Student: The target is protease synthase and sporulation negative regulatory protein pai 1, from Bacilli.

Target sequence: MALSVKRCNLNDLDQLTEIAIETFVDTFLPNNRQKDIDQYVMNAFNSSKITDEMHNPESSFYFVFYDHELAGYLKINLGTAQTEEMGPDYLEVQRIYVRKKFQGMGIGNVLMERAVKLAQHNKKKKIWLGVWEKNVAAQIFMLNGTLKKPVHTPF

Starting nanobody, numbered sequentially: QGQLVESGGGLVQPGGSLRLSCADAGDNFYNYAMAWYRQAPGKERELVARIIVSVYTKYADFVKGRFTISRDNAKSTLYLQMNSLKPEDTAMYYCARYDIGDRDNLYWGQGTRVTVSA

The two are predicted to dock like this:
């Protein structure tokens, strides 16, 4: 099996920051102004911001590897770390990104399966997707003891 | 397709300054991550600095605030402002770029020589 998922720690900070910027830009640059991309990167993906998020016990980051090569990442929020006030029954998938060369290989589904398992472990009933903080319509689906079909992504 | 052409190298005394430039002929300059690398005689090529989009920069530890990477996307040009130069900074300096999603596939310029006389 070529895929593995690892929880990030502070030793992963530089690699996490760079993949977050790379996958964000690859995903959103075609349909957004450079100025808006710069502003988002400056505010959301600076090392100080990511370090603060990594220290928050209600936030966590995960890498996914394909054949030992970093292919994508996932950011999960619980409780008050959520980007919207959804309450204690929810887990938020705030960021789910797959590097361009690994898109279309089902890797986004692997990351969503991890999010479902984390929701079950933390006894959360619902997952919602907050994948772009400024312009994202939230997607909510229930974990009613079963896995939900992952949202298809270019990641 | 865009060729990378470095300029601005030369001979400078310790404590001096140089500004390196790297022109990229391509139309999609912003889409590339850009970097400066250097190679001293007998050593491996090492990262000096990189910039992704206009605002994310990373520097090697040896830079210690002396160098500043920047880019002018309208002119498709990458810069390295080097201040407080030391003899240890003597090297061939290379401009590099990569597609943001493919960082293992660097495209290199030909390099510009920097010599800091002792």
């Amino acid at each position: 099996m070529a895929l593995s998922v690892k929880r990030c720690n502070l030793n992963d900070l530089d690699q996490l920051t760079e993949i977050a910027i790379e996958t964000f830009v690859d995903t959103f640059l075609p349909n957004n102004r450079q100025k808006d991309i710069d502003q988002y990167v400056m505010n959301a993906f600076n090392s100080s911001k990511i370090t603060d998020e990594m220290h928050n016990p209600e936030s966590s980051f995960y890498f996914v590897f394909y054949d030992h090569e970093l292919a994508g990442y996932l950011k999960i929020n619980l409780g008050t770390a959520q980007t919207e006030e959804m309450g204690p029954d929810y887990l938020e998938v705030q960021r789910i990104y797959v590097r361009k060369k690994f898109q279309g290989m089902g890797i986004g589904n692997v990351l969503m399966e991890r999010a479902v398992k984390l929701a079950q472990h933390n006894k959360k009933k619902k997952i919602w997707l907050g994948v772009w903080e400024k312009n994202v319509a939230a997607q909510i689906f229930m974990l009613n003891g079963t896995l939900k079909k992952p949202v298809h992504t270019p990641f | 397709q865009g060729q990378l052409v470095e300029s601005g190298g030369g001979l400078v005394q310790p404590g001096g300054s140089l500004r390196l430039s790297c022109a990229d002929a391509g139309d999609n300059f912003y889409n590339y991550a850009m970097a400066w690398y250097r190679q001293a005689p007998g050593k491996e090529r090492e990262l000096v600095a990189r910039i992704i989009v206009s605002v994310y920069t990373k520097y090697a530890d040896f830079v210690k605030g002396r160098f500043t990477i920047s880019r002018d996307n309208a002119k498709s040009t990458l810069y390295l402002q080097m201040n407080s130069l030391k003899p240890e900074d003597t090297a061939m300096y290379y401009c590099a770029r990569y597609d943001i999603g493919d960082r293992d596939n660097l495209y290199w310029g030909q390099g510009t020589r920097v010599t800091v006389s002792a």

Tutor: Every structure and outcome here is a computer prediction, with nothing measured in a lab.

Student: The first change is Y30N, in CDR1. The binder's Y30 rests against target L29, Q34 and D38, hydrogen bonding to D38 and the Q34 backbone. What happens?

Tutor: Predicted binding is reduced, so the starting design remains the baseline. N30 only grazes Q34, and the binder shifts, losing the S54 side chain's hydrogen bond to target D38. Asparagine is probably too short to replace the ring and its hydroxyl.

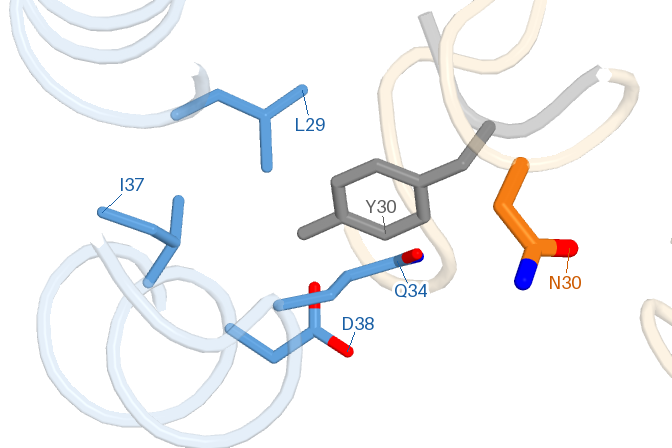
Y30N, with the old side chain gray, the new one orange, and target L29, Q34, I37 and D38 blue. Each close-up shows one of several predicted models, with close polar atoms joined by dashes; a bond that most other predictions lack is treated as absent in the text.

Student: What about S54R in CDR2? The serine hydrogen bonds to target D38 through both backbone and side chain.

Tutor: That brings a large predicted loss, and the binder can no longer be placed reliably. Arginine might seem a natural partner for aspartate, but this site probably favors a small group that bonds at close range.

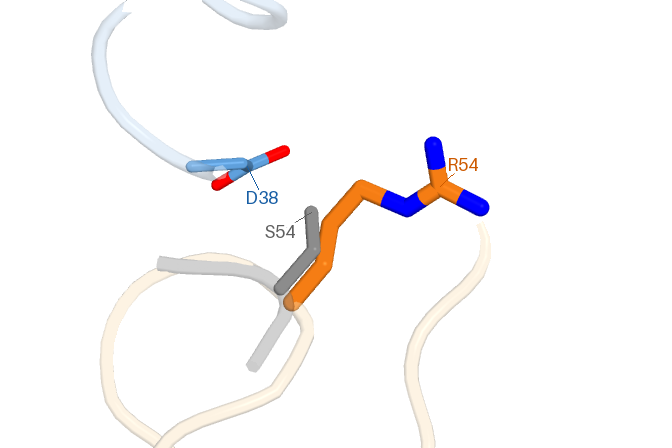
S54R beside target D38, with the variant laid onto the earlier design's pose.

Student: Also in CDR2, I52 touches target I21. How does I52W fare?

Tutor: Predicted binding is sharply reduced. No dependable arrangement of the complex emerges, so I can only infer that tryptophan is too bulky for the space beside I21.

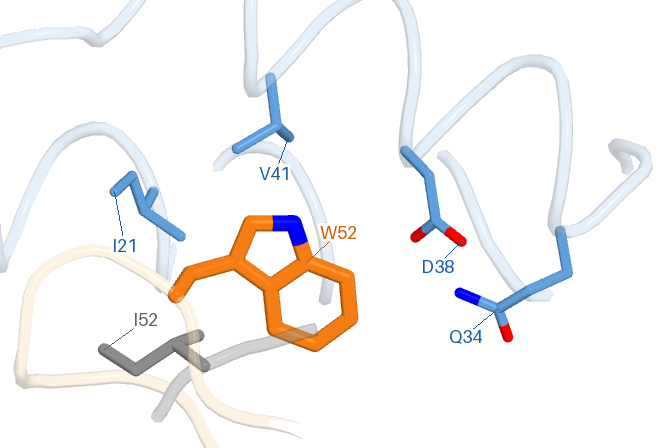
I52W with target I21, Q34, D38 and V41.

Student: Back in CDR1, N31 lies against target L29. What does N31Y do?

Tutor: It gives a predicted gain and joins the baseline. Y31 still touches L29, while binder I100 reaches target D26 and binder K58 switches its salt bridge from target D14 to E18. The benefit may come from these adjustments rather than the ring itself; the contacts don't settle it.

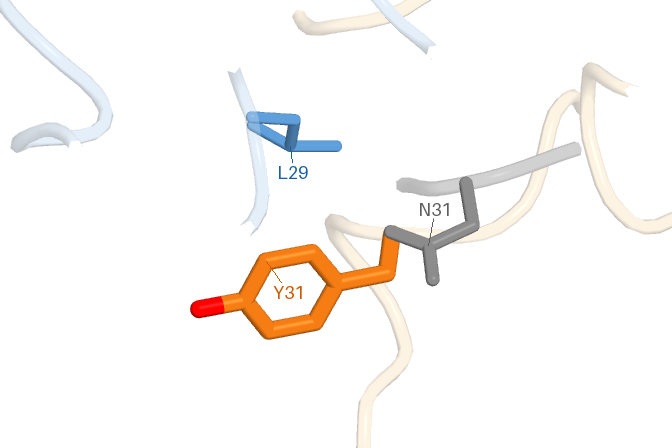
N31Y next to target L29.

Student: In CDR3, I100 now contacts target E22, V25 and D26. And with I100R?

Tutor: Predicted binding is improved, and the change is kept. R100 sits against target K100, a like charge, which hardly explains the result. Elsewhere, binder Y31 gains a hydrogen bond to target D26, and binder Y30 reaches target I37. Arginine may also suit the acidic neighborhood of E22 and D26.

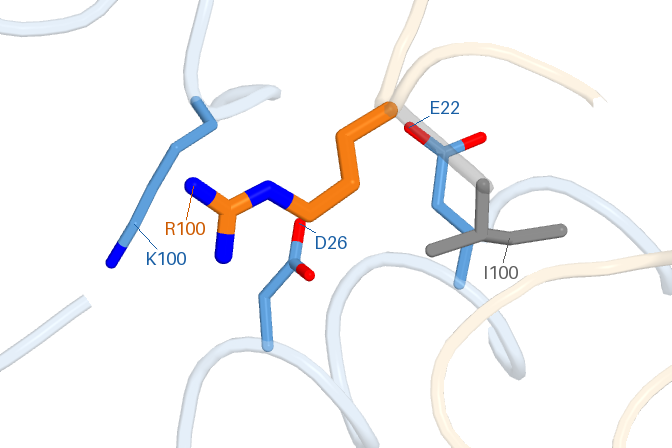
I100R with target E22, D26 and K100, the old binder laid onto the new pose.

Student: So binder Y30 touches target L29, Q34, I37 and D38, with its hydrogen bonds intact. What comes of Y30R?

Tutor: A large predicted loss. R30 keeps only the L29 contact, and binder Y31 lets go of target D26. Since asparagine also falls short, this helical surface seems to favor tyrosine's flat ring and polar tip together.

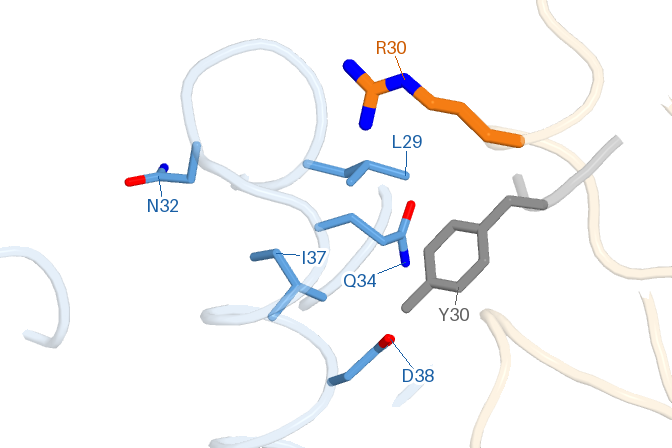
Y30R among target L29, N32, Q34, I37 and D38.

Student: V53 in CDR2 meets target I21 and V41. How does V53S compare?

Tutor: It reduces predicted binding. S53 merely brushes target I21, V25, D38 and V41, and CDR1 loses hydrogen bonds to target Q34 and D26. A small polar side chain probably leaves this hydrophobic patch poorly covered.

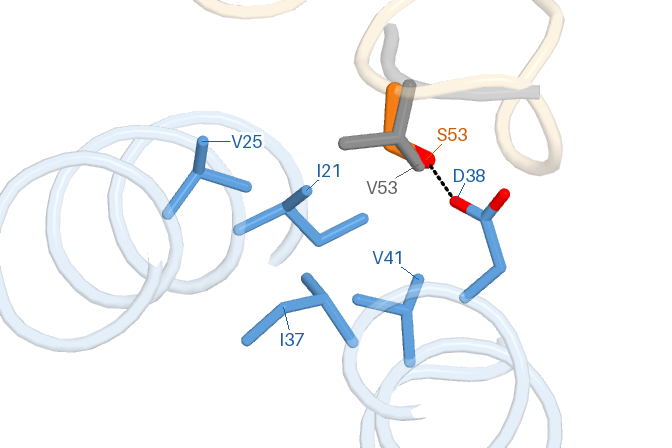
V53S with target I21, V25, I37, D38 and V41.

Student: And V53M, replacing that same valine against I21 and V41?

Tutor: Here the predicted loss is large. M53 leans on target D38 instead, and binder Y30 loses its hydrogen bonds. Taken with serine, this suggests that the site needs a compact shape as well as hydrophobicity.

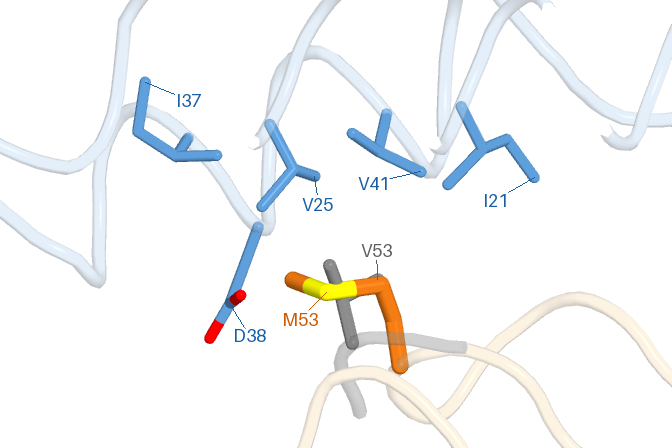
V53M with target I21, V25, I37, D38 and V41.

Student: In the baseline, binder I52 rests on target E18 and I21. What about I52Y?

Tutor: Predicted binding falls steeply. Y52 keeps both contacts and hydrogen bonds to E18, but binder Y56 loses its own bond to E18, and binder V53 leaves I21. As with tryptophan, an aromatic ring probably crowds its neighbors.

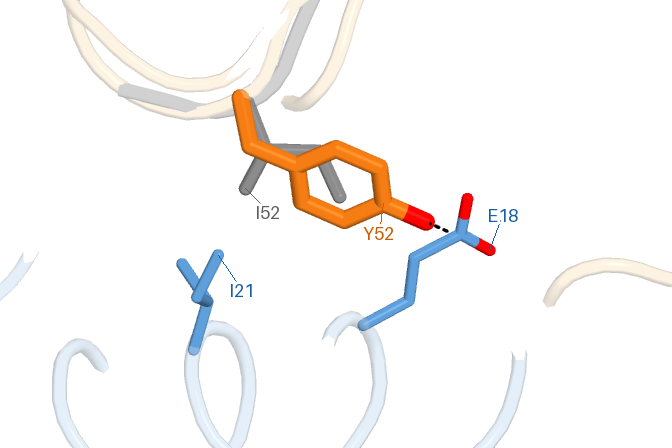
I52Y beside target E18 and I21.

Student: G101 in CDR3 makes a backbone hydrogen bond to target R99. What does G101D bring?

Tutor: Predicted binding is essentially unchanged, so glycine stays. D101 forms a salt bridge with target K100 and a backbone hydrogen bond with target K101, while binder Y31 loses hold of target D26. These effects may cancel.

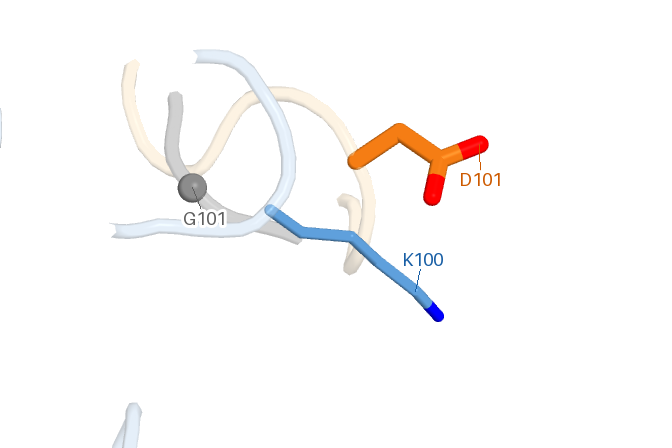
G101D near target K100, the old binder laid onto the new pose.

Student: R50 in CDR2 forms a salt bridge with target E18. Does R50K matter?

Tutor: It yields a predicted gain and is carried forward. K50 preserves the bridge. Meanwhile, binder R100 hydrogen bonds to the target's E22 backbone, binder D104 pairs with target R99, and binder D102 no longer sits near the like-charged target E69. Perhaps the slimmer lysine lets CDR3 settle better.

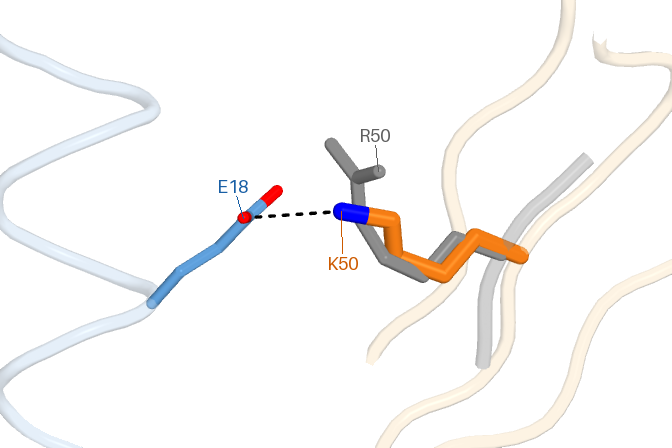
R50K facing target E18.

Student: V55 in CDR2 nestles against target D38, V41 and M42. How does the V55Y variant do?

Tutor: Predicted binding is greatly reduced. Y55 retains only M42, binder V53 loses V41, and CDR1 gives up hydrogen bonds to target Q34 and D26. The ring is probably too large to sit where valine does.

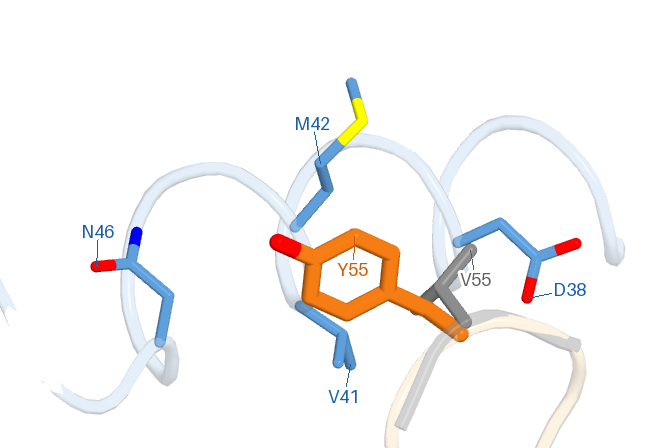
V55Y with target D38, V41, M42 and N46.

Student: Binder S54 still holds target D38 by backbone and side chain. What happens with S54K?

Tutor: The result is a predicted loss. K54 keeps the backbone hydrogen bond, but the side-chain bond disappears and no salt bridge replaces it. As with arginine, a long positive side chain appears to be a poor substitute for the short hydroxyl.

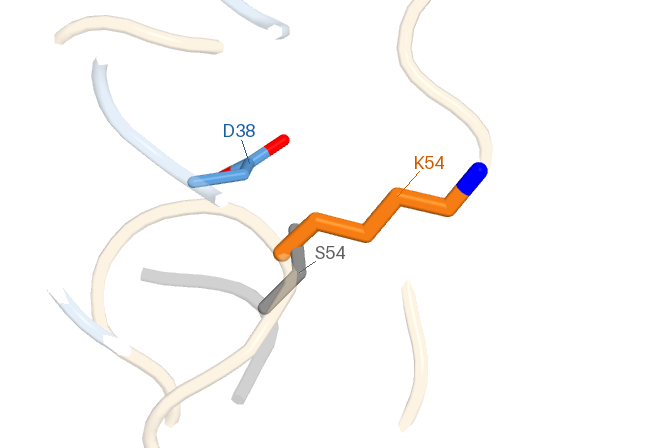
S54K beside target D38.

Student: Binder R100 now touches target E22, bonds to its backbone and forms a salt bridge with target D26. What if R100I restores the original residue?

Tutor: A large predicted loss follows. I100 contacts target E22 and V25 without those polar links, and the bridge between binder D104 and target R99 goes too. This supports the idea that arginine suits the acidic stretch of helix.

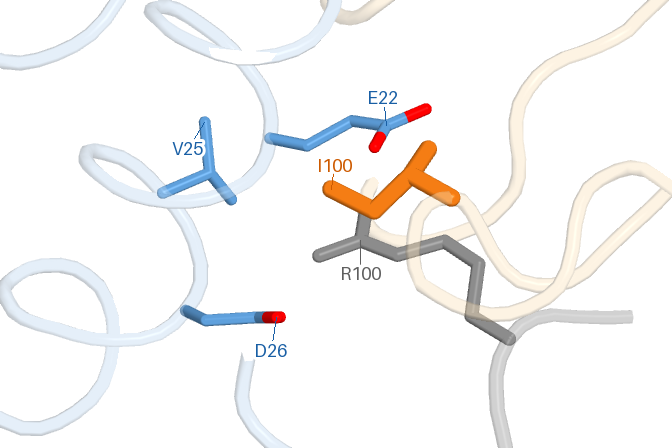
R100I with target E22, V25 and D26, the old binder laid onto the new pose.

Student: Binder Y31 lies on target V25 and L29 and hydrogen bonds to D26. What about Y31G?

Tutor: Predicted binding stays about level, and the baseline keeps tyrosine. G31 scarcely reaches L29, but salt bridges appear from binder K58 to target E18 and from binder D102 to target K101. They may compensate, and the ring seems dispensable in this setting.

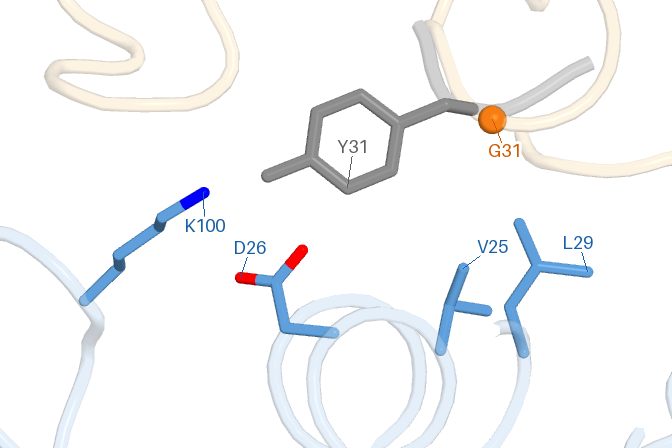
Y31G with target V25, D26, L29 and K100.

Student: Which design is best overall?

Tutor: The one carrying N31Y+R50K+I100R, a large predicted gain over the start, with a confidently modelled interface: QGQLVESGGGLVQPGGSLRLSCADAGDNFYYYAMAWYRQAPGKERELVAKIIVSVYTKYADFVKGRFTISRDNAKSTLYLQMNSLKPEDTAMYYCARYDRGDRDNLYWGQGTRVTVSA

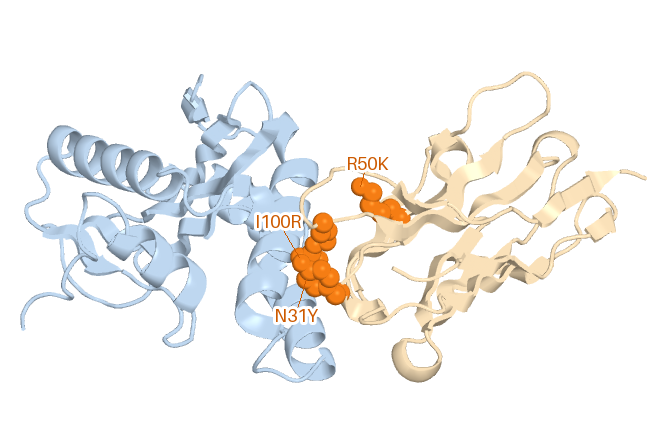
The final complex, with the target pale blue, the binder pale orange and side chains that differ from the start as orange spheres.

Student: What does this target want from a binder?

Tutor: The predictions favor a close fit to its helices. Binder Y30 supplies a ring and hydroxyl against target L29, Q34, I37 and D38, and the small polar S54 also holds D38. The binder's compact, branched I52, V53 and V55 cover target I21, V41 and M42. Binder Y56 and K58 add contacts, though no variant tests them.

Along the acidic surface, the predictions favor lysine at binder position 50 for target E18, and arginine at 100 for target E22 and D26. Binder positions 31 and 101 look more tolerant. The changes to avoid, as modelled, are aromatic rings at 52 or 55, serine or methionine at 53, asparagine at 30, and long positive side chains at 30 or 54, even with the target's acidic D38 close by.